The target was a DUF2147 domain-containing protein: MKPCSLPIAAASLLALCWPAAASAEPYYGLWRNPKDSVRVRTHPCGARLCGTVEWANDKAKADAREGGTENLVGTELFRDFRPGKNDIWRGKVFVPDMNKTFSGTLTVTDGGGTLRARGCLFAGVGCKSQYWTRIDEAAPR

The starting nanobody, numbered sequentially along its chain, was: QLQLVESGGGLVQAGGSMRLSCAASRNIDTDIVGWHRQAPGKQRELVAKILFTVTSYADSVKGRFTISRDNTKNTVYLQMNSLKVEDTAVYYCAAGFFNFSDTYWGQGTQVTVSS

In silico complex, binder last:
Amino acid sequence: MKPCSLPIAAASLLALCWPAAASAEPYYGLWRNPKDSVRVRTHPCGARLCGTVEWANDKAKADAREGGTENLVGTELFRDFRPGKNDIWRGKVFVPDMNKTFSGTLTVTDGGGTLRARGCLFAGVGCKSQYWTRIDEAAPR
Amino acid sequence: QLQLVESGGGLVQAGGSMRLSCAASRNIDTDIVGWHRQAPGKQRELVAKILFTVTSYADSVKGRFTISRDNTKNTVYLQMNSLKVEDTAVYYCAAGFFNFSDTYWGQGTQVTVSS
């Protein structure tokens, strides 16, 4: 949330200038990676946004175990994301194969259908992006 | 896509040394690169991995094997010292980046350690 810069005498304008808290609802959902081998549910975690592996295929689970992650399903990949400038959410991305957490960003695009997950080794150096696709979850009957 | 070609395997006496190379078809500076091995009749196992400067090793090879990289040649090395008969296996190079389904594998190189 970015506060408005206002004169001190405008207390009632502070209520009206309260930036709409960047809604996390467009960021909530179930997302598949490009090959649909891992599905991550994005969800609230306190006042932050997190993402937990909800499903993975047998190959992805085997590859994760080989790389040192025994239980891929239930592993939190997106950690403690908070809104930043230009509706870019910032937080940490866990890389199970290295048992390491890196700085990352999340951005929802394409009218809510795409989640861009970007991870970097250092501030802006060694960056890679993945484009996750929303899985449409039918409303409860 | 990414192609990986292992080289440097062969026959070596126990106690000897050998260096394996994994040449990549593109820049792999930000990929997780690992060496795996598969002995006859056994499951493939992780031996060593590197991401940028961070390395990790299987307990069975710590202190004997060293993983390193030369980014100017898009190549990752496995230096194997104090080799044992138990190190006999096909050694595979693998590369990927926090995408569990996009691991790329080489064809493998045979390492045989004779007593």
């Amino acid at each position: 949330m970015k506060p408005c810069s206002l004169p001190i005498a405008a207390a009632s304008l502070l209520a009206l200038c309260w930036p709409a808290a960047a809604s996390a609802e467009p960021y909530y959902g179930l997302w598949r990676n490009p090959k649909d081998s891992v599905r991550v549910r994005t969800h609230p975690c306190g006042a932050r946004l997190c993402g937990t592996v909800e499903w993975a295929n047998d190959k992805a689970k085997a590859d994760a175990r080989e790389g040192g992650t025994e239980n891929l399903v239930g592993t939190e990949l997106f950690r403690d994301f908070r809104p930043g400038k230009n509706d870019i959410w910032r937080g940490k991305v866990f890389v199970p194969d290295m048992n390491k957490t890196f700085s990352g960003t999340l951005t929802v695009t394409d009218g809510g259908g795409t989640l861009r997950a970007r991870g970097c080794l250092f501030a802006g150096v060694g960056c890679k992006s993945q484009y996750w696709t929303r899985i449409d979850e039918a409303a409860p009957r | 896509q990414l192609q990986l070609v292992e080289s440097g395997g062969g026959l070596v006496q126990a106690g000897g040394s050998m260096r394996l190379s994994c040449a990549a078809s593109r820049n792999i500076d930000t990929d997780i690169v690992g060496w795996h091995r598969q002995a006859p009749g056994k499951q493939r196992e992780l031996v060593a991995k590197i991401l940028f400067t961070v390395t990790s090793y299987a307990d069975s090879v710590k202190g004997r094997f060293t993983i390193s990289r030369d980014n100017t040649k898009n190549t990752v090395y496995l230096q194997m010292n104090s080799l044992k008969v138990e190190d006999t296996a096909v050694y595979y190079c693998a590369a990927g980046f926090f995408n569990f389904s996009d691991t790329y594998w080489g064809q493998g190189t045979q390492v045989t350690v004779s007593s």

All structures and outcomes here were computed predictions, and no binding was measured.

## Mutant 1

Changing the binder's S to K at position 56 (CDR2) and F to V at position 100 (CDR3) ranked higher than the start. The start had no reliable pose, whereas here V100 packed against target V38, A60 and P96, and K56 grazed target E66, G67, D97 and M98. Neither substitution could be credited alone, and both entered the baseline, the best design so far.

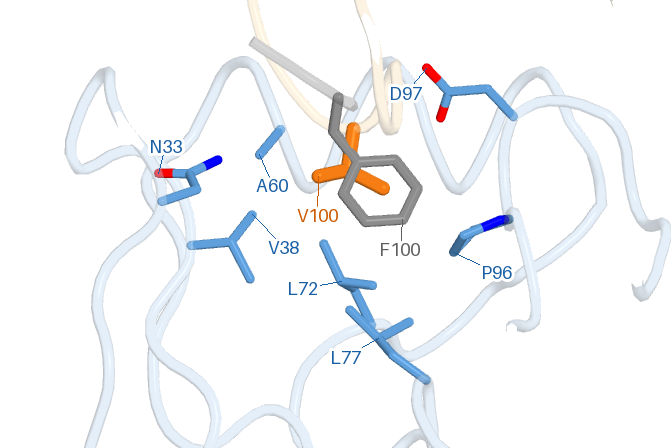
F (gray) to V (orange) at position 100, with target residues including V38, A60 and P96 in blue. Throughout, dashed lines are the polar contacts of just the one model drawn; the text goes by what most predictions agree on, which may be fewer bonds.

## Mutant 2

T to M at position 30 (CDR1) with F to H at position 98 (CDR3) scored far below the baseline. T30 had rested against target G126, C127 and K128, and F98 against target V93 and Q130. The mutant could not be placed reliably, perhaps because one or both patches were disturbed.

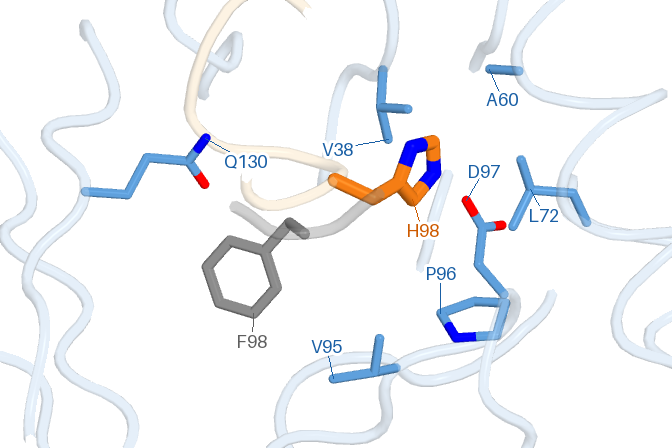
F to H at position 98, overlaid on the baseline pose, with target V95 and Q130.

## Mutant 3

Three CDR3 substitutions, F to E at position 97, F to G at 98 and N to S at 99, ranked about level with the baseline and were not kept. Both phenylalanines had packed against target Q130, which their replacements only brushed, while S99 sat more snugly against target V95 than N99 had. The rings therefore seemed dispensable, unless the serine offset their loss.

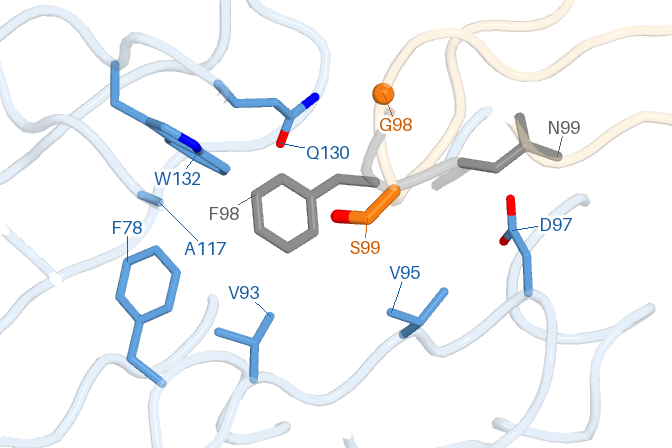
N to S at position 99 and F to G at 98, with target V93, V95 and Q130.

## Mutant 4

The design ranked lower with D to Y at position 31 (CDR1), F to E at 98 and N to P at 99. D31 had lightly touched target K128, and N99 target V95 and D97, while F98 supplied firmer packing. No dependable pose emerged. Proline restricts the backbone and may have distorted CDR3.

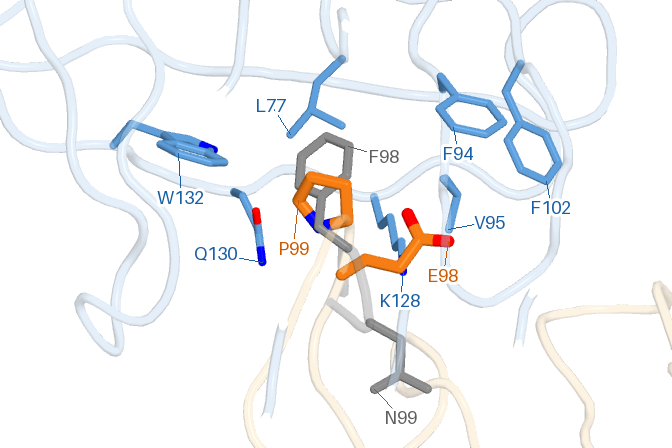
F to E at position 98 and N to P at 99, with target V95, K128 and Q130.

## Mutant 5

Combining T to L at position 30, K to R at 49 (CDR2) and S to R at 101 (CDR3) underperformed in silico, leaving the pose uncertain. K49 had lain against target M98, and S101 had skimmed target K35, S37, A60, D63 and D97. Arginine may have been too large for the serine's surroundings.

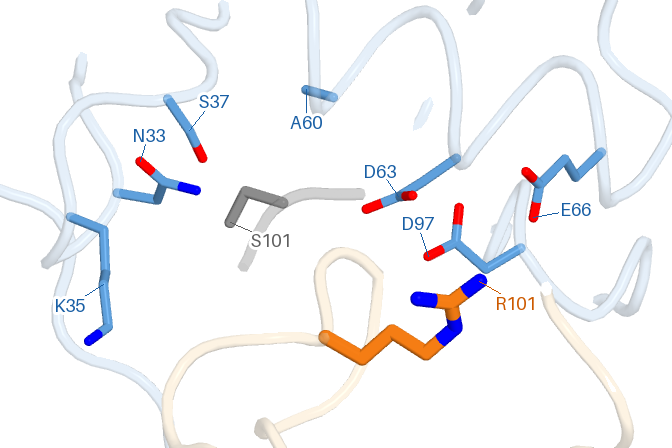
S to R at position 101, overlaid on the baseline pose, with target K35, D63 and D97.

## Mutant 6

V to Y at position 54 (CDR2), F to M at 97 and V to S at 100 together scored below the baseline. V54 had nestled against target M98, K100 and F102, and V100 against a nonpolar patch. Crowding the first site or putting a hydroxyl in the second could explain why no clear pose remained.

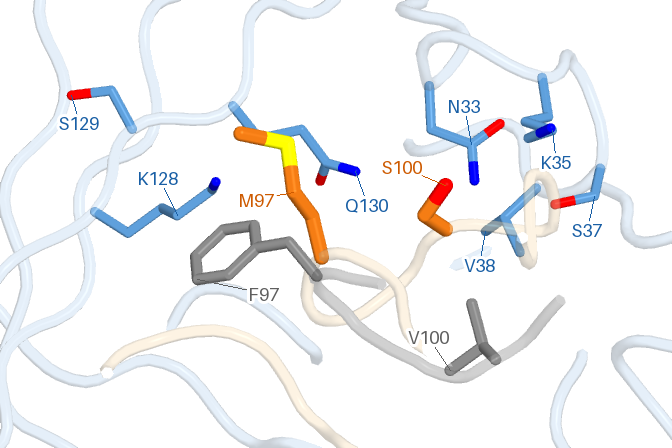
V to S at position 100 and F to M at 97, overlaid on the baseline pose, with target V38 and Q130.

## Mutant 7

With F to Y at position 52 (CDR2) and S to F at 101, the nanobody ranked lower. F52 had made hydrophobic contact with target F102 and L121. The mutant's placement was uncertain, and either the added hydroxyl or the bulk at 101 might have interfered.

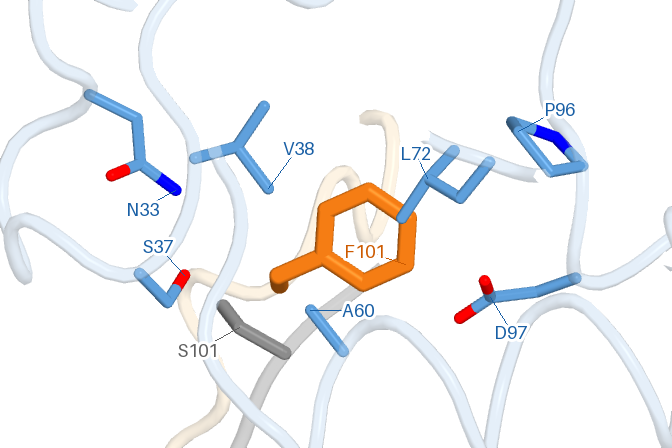
S to F at position 101, with target S37, A60 and D97.

## Mutant 8

This mutant carried D to S at position 31, V to Y at 100 and S to G at 101, and it underperformed in silico. No trustworthy pose was found. Tyrosine's hydroxyl may have suited the nonpolar surroundings of V100 poorly, or glycine may have loosened the loop.

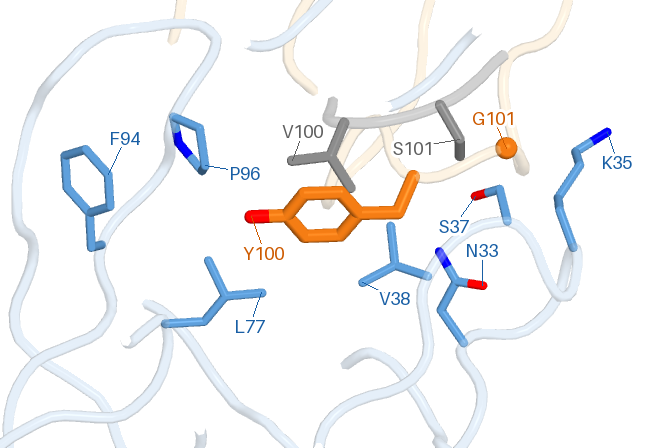
V to Y at position 100 and S to G at 101, overlaid on the baseline pose, with target S37, V38 and P96.

## Mutant 9

In CDR2, F to S at position 52 plus K to H at 56 scored below the baseline and gave no settled pose. Serine probably could not replace the ring's packing against target F102 and L121. Histidine, shorter than lysine and mostly neutral, would also offer less to the acidic target residues E66 and D97.

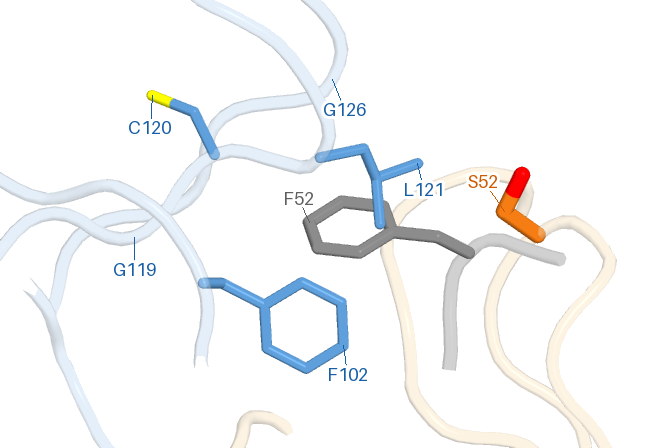
F to S at position 52, with target F102 and L121.

## Mutant 10

D to E at position 102 and T to W at 103, both in CDR3, ranked lower. The original residues had only grazed target K35, and the mutant lacked a reliable pose, so the contacts did not explain the drop.

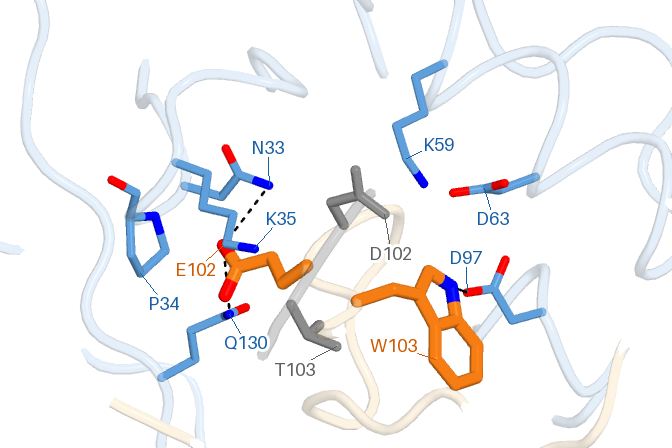
D to E at position 102 and T to W at 103, with target K35 and K59.

## Mutant 11

Pairing F to E at position 52 with S to N at 101 underperformed in silico. The pose was unresolved, but a carboxylate would plausibly fit badly where F52 had met hydrophobic target side chains. Again, position 52 had not changed alone.

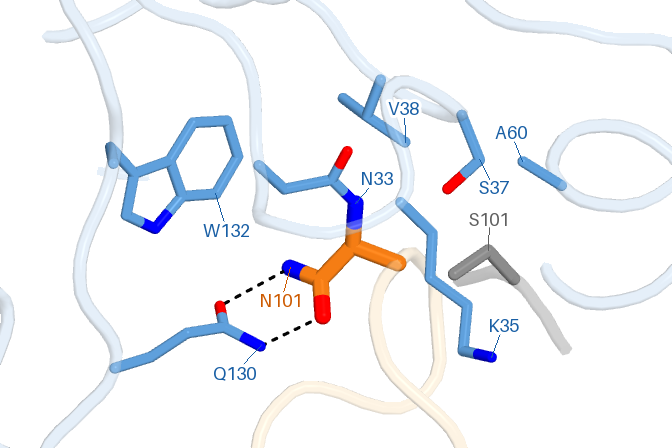
S to N at position 101, with target K35, S37 and A60.

## Mutant 12

D to P at position 31, K to R at 49 and T to G at 53 (CDR2) ranked far lower, with no convincing pose. D31 and T53 had made only glancing contact with target K128 and L121, respectively. Proline and glycine may have altered the loop shapes, or arginine may have fitted poorly against target M98.

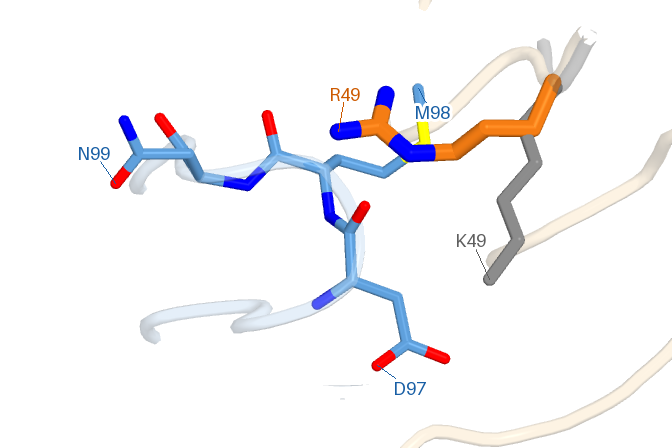
K to R at position 49, overlaid on the baseline pose, with target D97, M98 and N99.

## Mutant 13

After T to E at position 30, V to I at 54 and V to K at 100, the design scored far below the baseline. All three original residues had packed against the target, and the mutant could not be positioned with confidence. Placing lysine's charge against target V38, A60 and P96 was one likely cost.

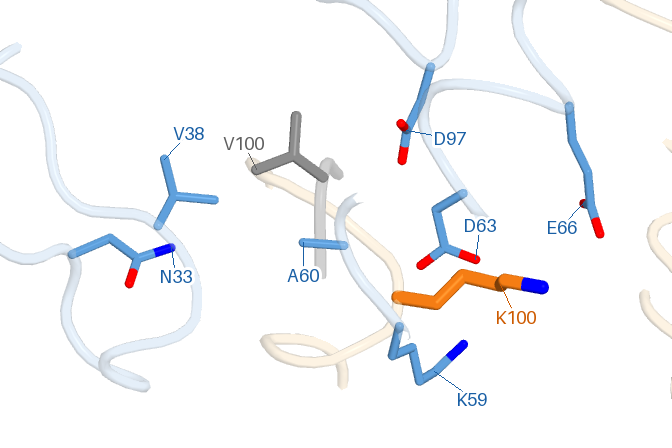
V to K at position 100, overlaid on the baseline pose, with target V38, A60 and D63.

## Mutant 14

G to K at position 96 (CDR3) with V to F at 100 outperformed the baseline in silico by a wide margin. G96 had made no steady contact, whereas K96 formed salt bridges with target D63 and D97, despite the nearby positive charge of target K59. The restored F100 kept valine's packing partners, reached target L72 and made a backbone hydrogen bond to target S37.

Elsewhere, binder T30 gained hydrogen bonds to target K128, and framework H36 bonded to target E66. Binder I32, L51 and F52 lost their packing against target M98, V95 and F102, respectively. Charge pairing and fuller hydrophobic packing may both have helped, and both substitutions joined the baseline.

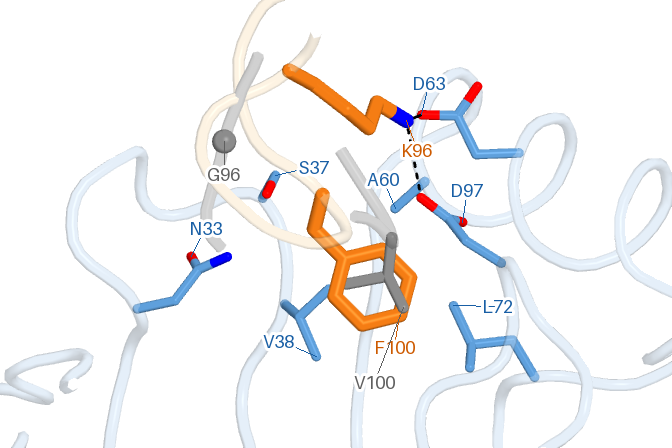
V to F at position 100 and G to K at 96, with target V38, D63, L72 and D97.

## Mutant 15

F to L at position 97, F to D at 98 and N to S at 99 ranked higher than that new baseline. L97 gave up the ring's packing against target K128 but retained the backbone hydrogen bond. D98 still packed against target Q130, adding a hydrogen bond to it and a salt bridge with target K128. At 99, packing against target V95 and D97 gave way to a hydrogen bond with D97.

Binder K49 also gained a salt bridge with target D97, and S101 a backbone hydrogen bond to target K59. Target K128 lost its salt bridge with binder D31 and a hydrogen bond with T30, though the backbone bond survived. The new polar contacts apparently outweighed these losses, and all three substitutions were kept.

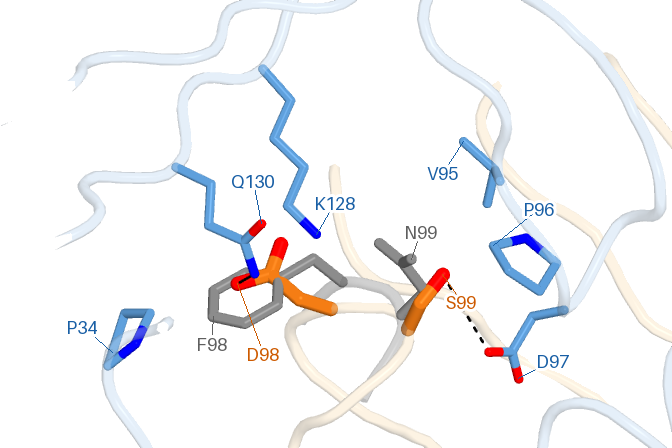
N to S at position 99 and F to D at 98, with target D97, K128 and Q130.

## What the predictions favored

Mutant 15 was the best design overall and ranked far higher than the start: QLQLVESGGGLVQAGGSMRLSCAASRNIDTDIVGWHRQAPGKQRELVAKILFTVTKYADSVKGRFTISRDNTKNTVYLQMNSLKVEDTAVYYCAAKLDSFSDTYWGQGTQVTVSS

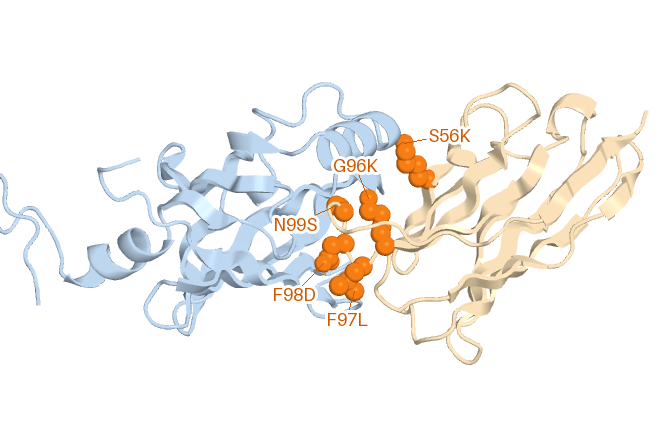
The final complex, with the target pale blue, the binder pale orange and side chains that differ from the start as orange spheres.

The predictions favored a nonpolar side chain at binder position 100, where the final phenylalanine lay against target V38, A60, L72, L77 and P96. Complementary charges accompanied it: lysines at 49 and 96 for the target's acidic D63, E66 and D97, and aspartates at 98 and 102 for target K128 and K35. Small polar residues at 30, 99, 101 and 103 supplied side-chain or backbone hydrogen bonds. In CDR2, L51 and V54 covered target M98 and F102, F52 met target G126 and C127, and K56 bonded to the backbone of target G67.

The predictions disfavored mutants with a hydroxyl or charge at 100, larger residues at 30, 54 or 101, proline at 31 or 99, arginine at 49, or a replacement for F52. Each of these came with other substitutions, so the individual penalties remained inferences.